Designing a nanobody against phosphocarrier protein HPr

The target was phosphocarrier protein HPr from Synechococcales.

Target sequence: MTLTRTVRLSADNGLHARPAVRVTQLVRSFCCAVEISLDAAGPWIDAGSIVKLMAGRLLPGSLVHLRATGTDAEAALTALVSLLGDGPSEGESPSNASGH

Starting nanobody, numbered sequentially along the chain: EVQLQASGGGLVQAGGSLRLSCAASGRTDSIIVMAWFRQAPGKEREFVTAIWWEFGATSYTDSVKGRFTISRDNAKNTVYLEMNSLKPEDTAVYYCATLSKYSPRPVRSSEAYDYWGQGTQVTVSS

Here is the predicted structure of the unmutated complex.
């Protein structure tokens, strides 16, 4: 099952060398495939590849889409939203919840 | 450099509950993941659940999903396993483990972990 989330990259989390290493190490710890994109329609970048992440030029402040497929998809997305963003996703609540 | 002490096992009837604890000491500032594995007689050690320390993300093997809950207490460097709706098939020695350095292996693989505690026996009678 493929799950998706969005997160805005914090000021500290452009995906250049050091942050890209942190992301790839974390992604590889989960039993799933994770991809990242600047657009919901793609192109999708393999978040487990440091070379591909750096080539994506994902700048601080960008709104990015994450998708994950596999057994640990939910756990991976939860961890990545926390690592990449400034705070929790507002879209996680049921549809009738008043969001922030 | 991390020591793990698992406790809380025991004998319980099917449908019952237990709470396991795993307390970490030593170089606990390096812990990335804490996990529970179990080994039933005559079977290989199998993954049960894990929690990513920094993020609170959790993973569960399918057979325990919805029945078991992993959690952590930051102040005590301790993880808990709340085990509900226990079945005879859950009978095993339960081991806690930590990952302090990322490896090429995912956390569901026992080979990913660098420190292991002594087990605590859980027995579920029918």
């Amino acid at each position: 099952m493929t799950l998706t989330r969005t997160v805005r990259l914090s000021a500290d989390n452009g995906l250049h060398a050091r942050p890209a290493v942190r992301v790839t190490q974390l992604v590889r710890s989960f039993c799933c495939a994770v991809e990242i994109s600047l657009d919901a329609a793609g192109p999708w970048i393999d978040a487990g590849s440091i070379v591909k992440l750096m080539a994506g030029r994902l700048l601080p402040g960008s709104l990015v889409h994450l998708r994950a497929t596999g057994t640990d998809a939910e756990a991976a997305l939860t961890a990545l939203v926390s690592l990449l963003g400034d705070g929790p996703s507002e879209g996680e609540s049921p549809s009738n919840a008043s969001g922030h | 450099e991390v020591q793990l002490q698992a406790s809380g096992g025991g004998l319980v009837q099917a449908g019952g509950s237990l709470r396991l604890s795993c307390a970490a000491s030593g170089r606990t500032d390096s812990i990335i993941v804490m996990a529970w594995f179990r080994q039933a007689p005559g079977k290989e050690r199998e993954f049960v659940t894990a929690i990513w320390w920094e993020f609170g993300a959790t993973s569960y093997t399918d057979s325990v999903k919805g029945r078991f809950t992993i959690s952590r207490d930051n102040a005590k460097n301790t993880v808990y396993l709340e085990m509900n709706s226990l079945k005879p098939e859950d009978t095993a020695v339960y081991y806690c483990a930590t990952l302090s350095k990322y490896s090429p292996r995912p956390v569901r693989s026992s080979e990913a972990y660098d420190y292991w505690g002594q087990g605590t026996q859980v027995t579920v009678s029918s």

All structures and effects described here are predictions from a structural model, and none has been verified by measurement.

The mutation F55->I, in the nanobody's CDR2, was predicted to be very harmful. F55 had rested on the target's L26, A79 and L83, a hydrophobic patch on its helices, and the mutant could not be placed reliably. Isoleucine is also hydrophobic, but it branches near the backbone and may have fitted poorly.

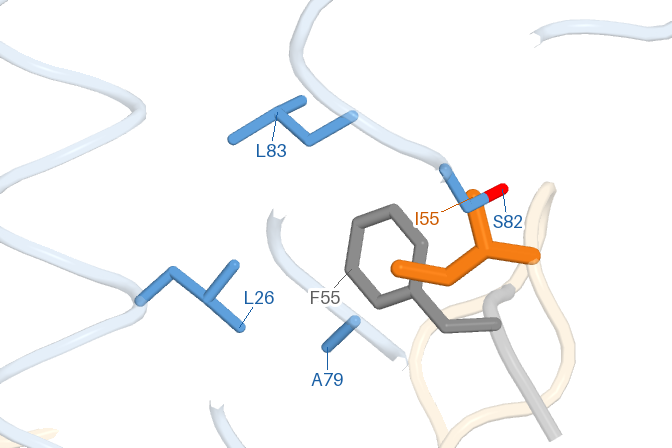
F55->I near the target's L26, A79, S82 and L83, with the old side chain gray, the new one orange and target residues blue. Throughout, dashed lines are the polar contacts of just the one model drawn; the text follows the consensus of the predictions, so the two can differ.

Combining E54->Y in CDR2 with R105->W in CDR3 was predicted to impair binding severely. E54 had formed a salt bridge with the target's R22, while R105 only grazed its R28. No dependable binding arrangement emerged, and either bulky replacement could have been responsible.

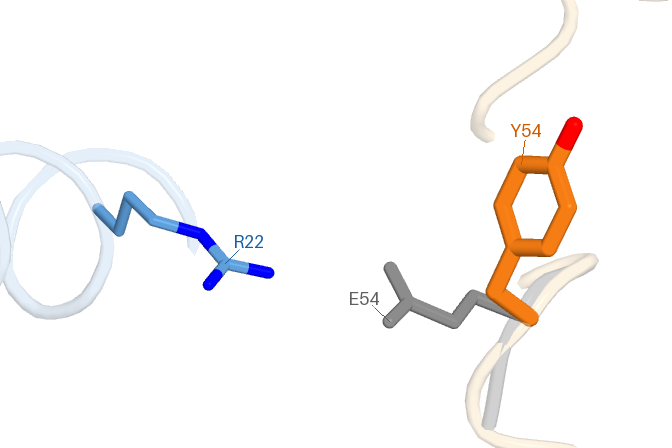
E54->Y beside the target's R22, with the mutant laid onto the earlier pose.

The CDR3 pair Y102->R and P106->A was also predicted to be very harmful. Y102 had lain against the target's Q25, L26 and S29, and P106 had brushed the stretch from R28 to C31. Losing an aromatic face or a loop-stiffening proline could explain why the model found no convincing complex.

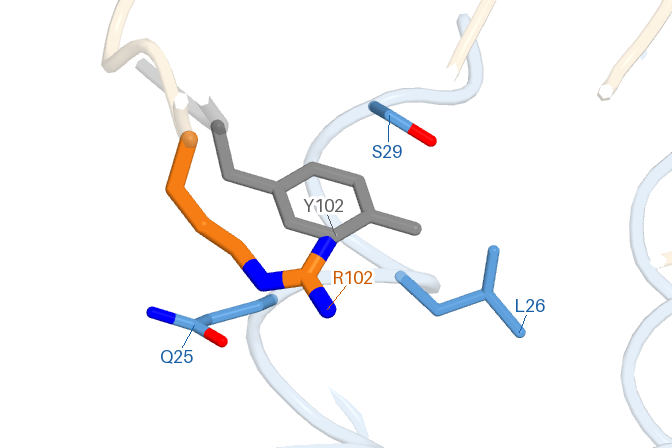
Y102->R by the target's Q25, L26 and S29, overlaid on the earlier pose.

On its own, E54->K was predicted to impair binding. The salt bridge to the target's R22 disappeared, and the lysine made only a glancing contact with its E90. A positive charge presumably suited this neighborhood poorly.

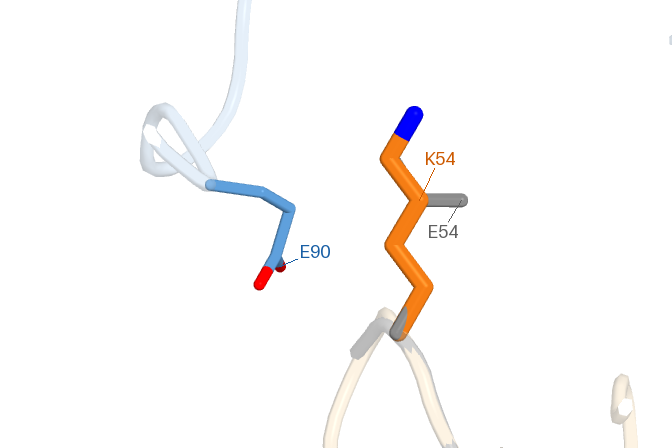
E54->K and the target's E90, with the old binder laid onto the new pose.

S103->G, in CDR3, was predicted to be helpful, and this mutant became the current lead. Neither residue touched the target consistently, so contacts did not explain the gain. Glycine permits unusual backbone angles, which may have eased the loop.

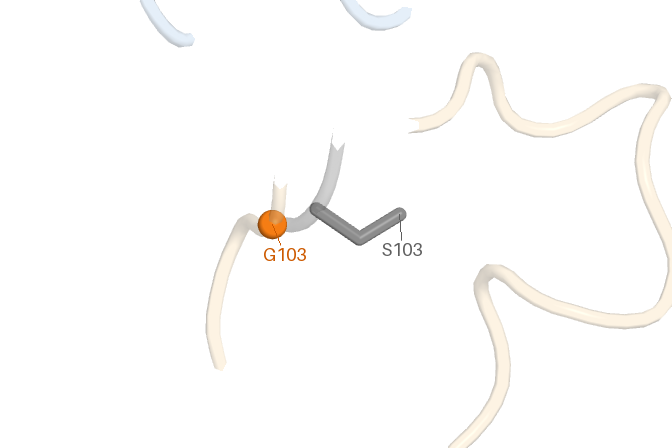
S103->G, with no target residue close enough to draw.

For V107->Q with R108->Q, both in CDR3, the predicted harm was large. V107 had rested on the target's S29 and shared a backbone hydrogen bond with it. R108 had lain along the target's loop residues C31 and T71, hydrogen-bonded to T71 and formed a salt bridge with D72. Glutamine cannot supply that charge, a possible reason why the mutant had no trustworthy placement, although the two mutations were not separated.

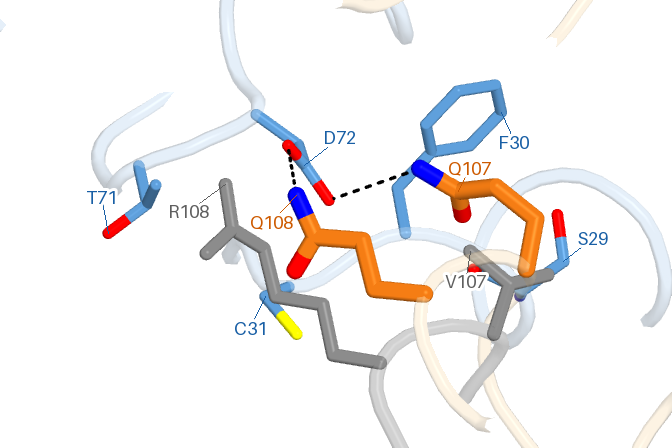
V107->Q and R108->Q near the target's S29, F30, C31, T71 and D72.

T58->V in CDR2 together with P104->G in CDR3 was predicted to improve binding, and both entered the current lead. T58 had skimmed the target's A75, whereas valine met H100 at the end of the target chain. Position 104 went from no steady contact to a light touch on the target's R28, and the nanobody's A57 gained packing against T78. A small readjustment of the loops may have helped, but neither mutation could be credited alone.

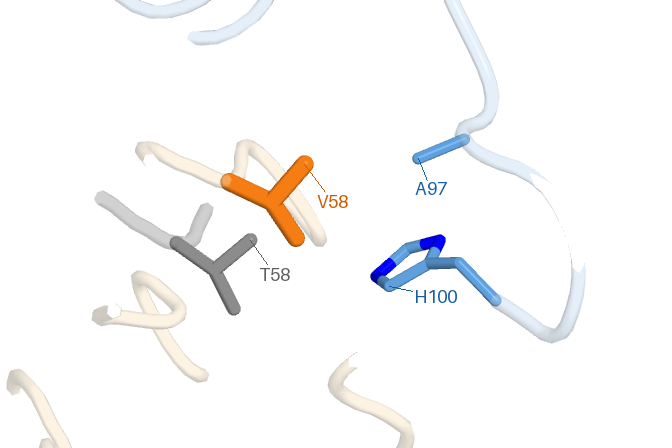
T58->V with the target's A97 and H100.

F55->G was predicted to be strongly harmful. The ring had covered the target's L26, A79, S82 and L83, and glycine offered only a backbone hydrogen bond to S82. The nanobody shifted, and its R108 lost packing against the target's T71. Leaving the hydrophobic patch without a replacement cover was probably costly.

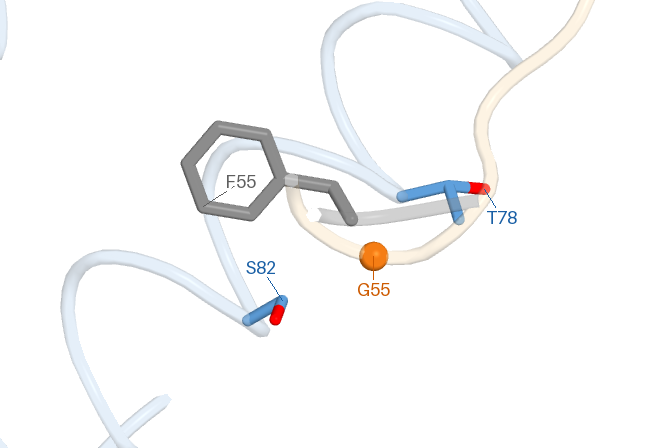
F55->G near the target's T78 and S82, with the old binder laid onto the new pose.

F55->G combined with Y113->L in CDR3 was predicted to be helpful, and the pair joined the current lead. G55 again hydrogen-bonded to the target's S82, but now the nanobody's E54 packed against L26 and A79 and also hydrogen-bonded to S82. Its carbon chain apparently took over from the ring, outweighing the loss of packing between the nanobody's W52 and the target's S29. Only Y113->L distinguished this mutant from the previous one, yet neither residue at 113 held a contact with the target, so its influence was presumably indirect.

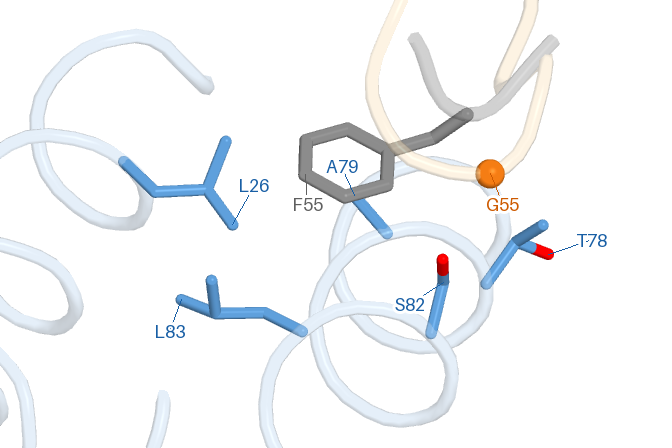
F55->G by the target's L26, T78, A79, S82 and L83.

The single mutation Y102->K was predicted to impair binding. Tyrosine's contacts with the target's Q25, L26 and S29 vanished, and lysine formed no lasting ones, although the nanobody's P106 gained packing on F30. A flexible, charged chain seemed a poor substitute for a broad ring against this helix.

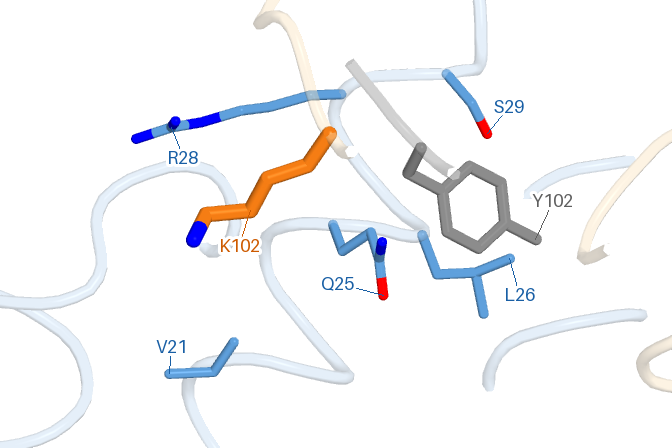
Y102->K near the target's V21, Q25, L26, R28 and S29.

Y102->V with R105->N was likewise predicted to be harmful. Valine kept the contact with the target's Q25 but no longer reached L26 or S29. Position 105, which had brushed the target's R28 and S29, now brushed only R28. The smaller footprint at 102 was a plausible cause, though the second mutation may have contributed.

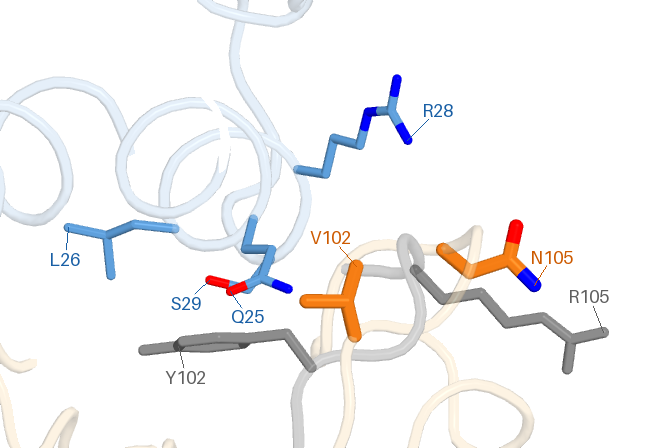
Y102->V and R105->N with the target's Q25, L26, R28 and S29.

G55->K together with P106->H was predicted to impair binding. Proline had rested on the target's C31; histidine extended this to S29 and F30 and added a backbone hydrogen bond with R28. Lysine leaned on the target's S82 in place of glycine's hydrogen bond, while the nanobody's E54 lost its packing on L26 and A79 and its bond to S82. The gains in CDR3 apparently did not repay the losses in CDR2.

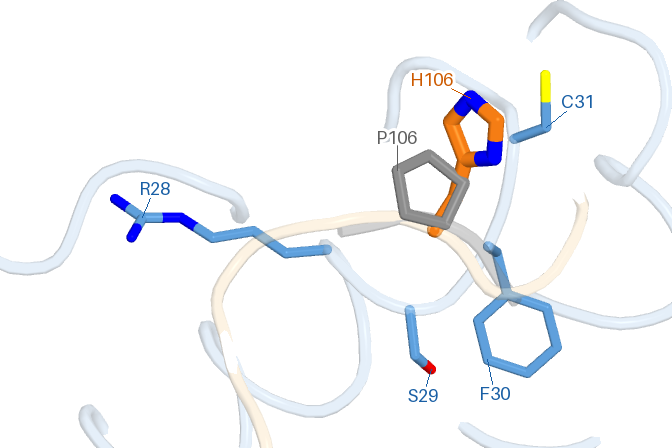
P106->H along the target's R28, S29, F30 and C31.

The prediction for G55->R with G104->A was harmful too. Arginine packed against the target's A79, S82 and L83, hydrogen-bonded to S82 and made a salt bridge with D86, but came near the like-charged R22. Alanine gave up glycine's faint contact with the target's R28. The nanobody's E54 lost the same interactions as in the preceding mutant, suggesting that a long side chain at 55 competed with it for the patch.

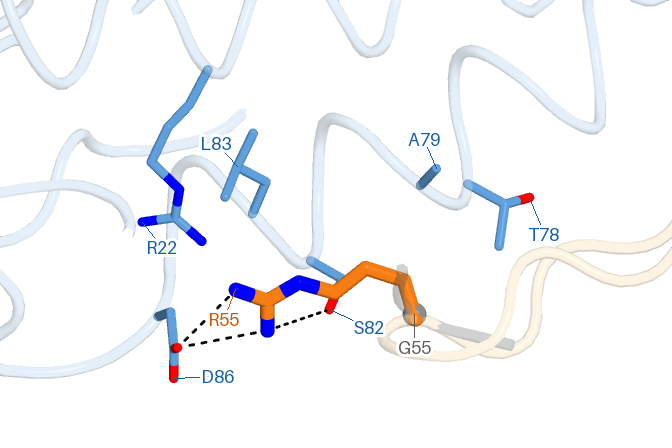
G55->R among the target's R22, T78, A79, S82, L83 and D86.

S59->Y in CDR2 plus G104->Y was predicted to impair binding greatly. S59 had hydrogen-bonded to the target's D72, and G104 had lain just within reach of its R28. The model could not settle on a complex, perhaps because one or both sites lacked room for a ring.

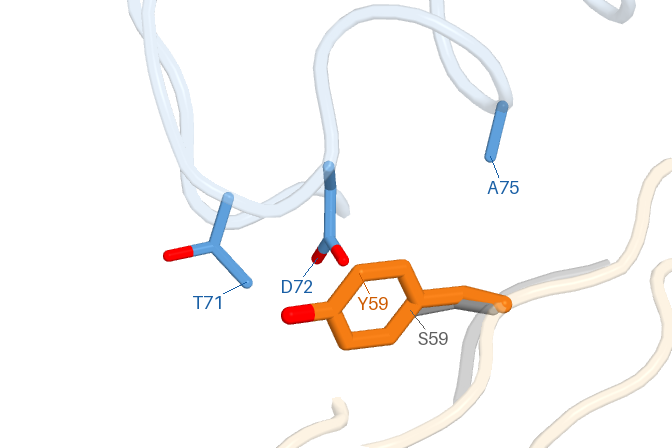
S59->Y near the target's T71, D72 and A75, overlaid on the earlier pose.

E54->Q with V58->T was predicted to be harmless but no improvement, so the current lead stayed. Glutamine preserved the packing on the target's L26, A79, S82 and L83 and the hydrogen bond to S82, losing only a bond to the L83 backbone. Both residues at 58 merely skimmed the target's A75. In this arrangement, shape and hydrogen bonding at 54 seemed to matter more than negative charge.

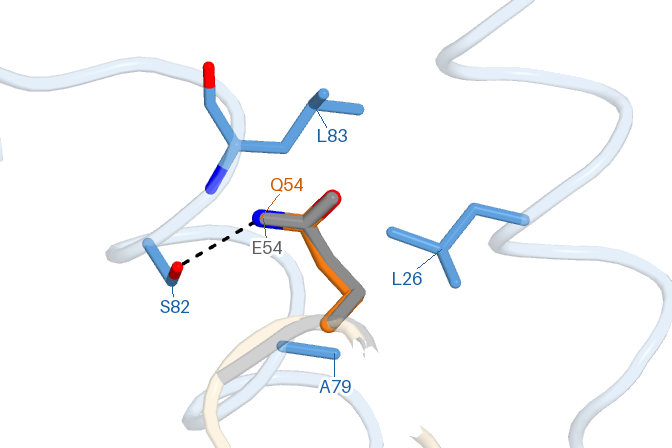
E54->Q against the target's L26, A79, S82 and L83.

Y102->N paired with V107->E was predicted to be severely harmful. The mutations removed the ring lying on the target's Q25, L26 and S29 and put a charge on the residue whose backbone bonded to S29. Either could have unsettled CDR3, and no reliable placement was found.

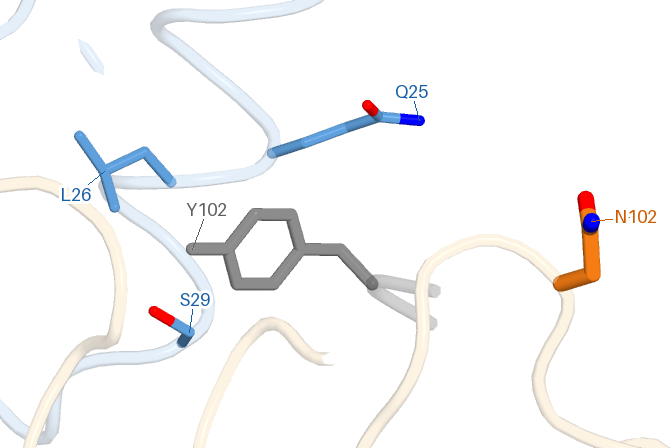
Y102->N by the target's Q25, L26 and S29, overlaid on the earlier pose.

S30->G in CDR1 with G103->S was predicted to be neutral and was not kept. Neither position engaged the target steadily before or after. The return of serine suggested that G103 was not essential in this background, unless the two mutations offset each other.

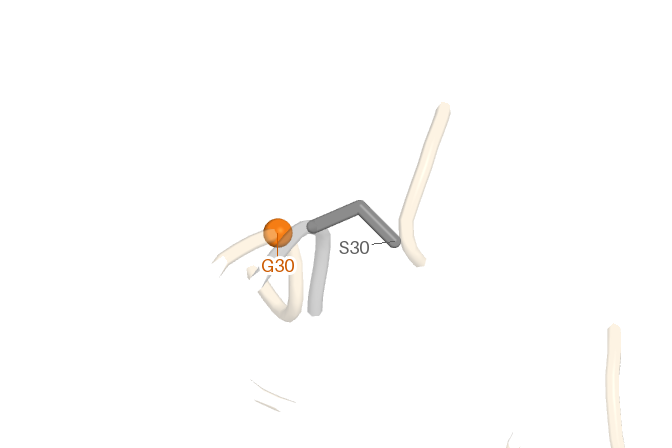
S30->G, with no target residue near enough to show.

A57->Y, in CDR2, was predicted to do great harm. Alanine had nestled against the target's F30, A75, T78 and A79, whereas tyrosine retained only T78 and A79. The nanobody moved, and its E54 lost packing on the target's L26 and A79 and the hydrogen bond to S82. The ring was probably too large for this recess.

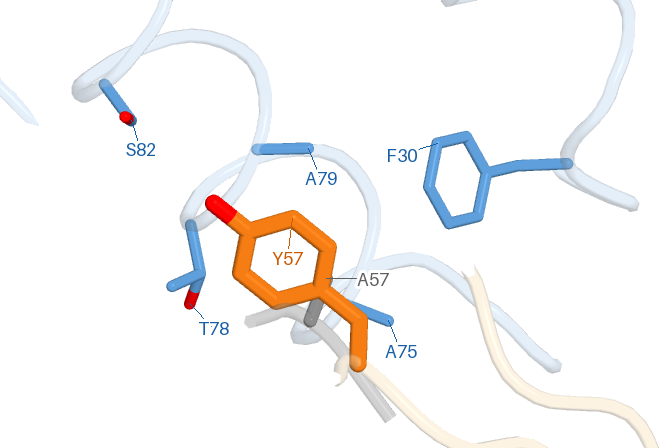
A57->Y near the target's F30, A75, T78, A79 and S82.

The best design carried F55->G, T58->V, S103->G, P104->G and Y113->L. It was predicted to bind far better than the starting nanobody, with a confidently modelled interface.

Final sequence: EVQLQASGGGLVQAGGSLRLSCAASGRTDSIIVMAWFRQAPGKEREFVTAIWWEGGAVSYTDSVKGRFTISRDNAKNTVYLEMNSLKPEDTAVYYCATLSKYGGRPVRSSEALDYWGQGTQVTVSS

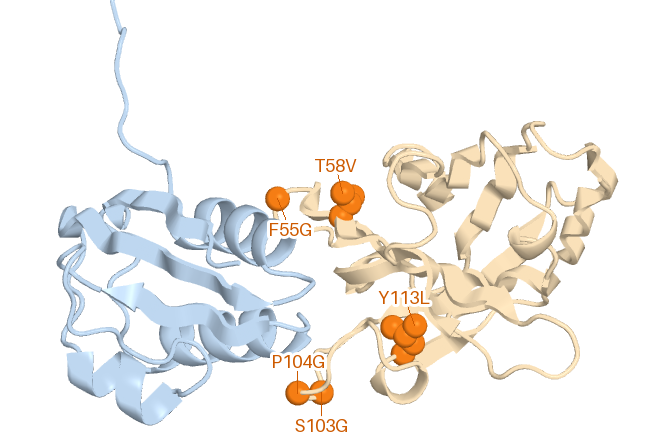
The final complex, with the target pale blue, the nanobody pale orange and the side chains that differ from the start as orange spheres.

The predictions favored a nanobody that covered the target's L26, A79 and L83 and hydrogen-bonded to S82. Glutamate or glutamine at 54 did this beside G55, an arrangement that appeared only with L113. They also favored a small residue at 57 against the target's F30 and A75, and tyrosine at 102 across Q25, L26 and S29. The rest of the interface came from W52 on the target's S29 and F30, P106 on C31, the V107 backbone on S29, and S59 and positively charged R108 on D72, although none of these was tested alone.

The predictions disfavored removing F55 with nothing to take its place, lysine at 54, bulk at 57 and every tested replacement of Y102. Mutants with long basic residues at 55 also fared worse despite new contacts, so an added interaction had to be weighed against those it displaced.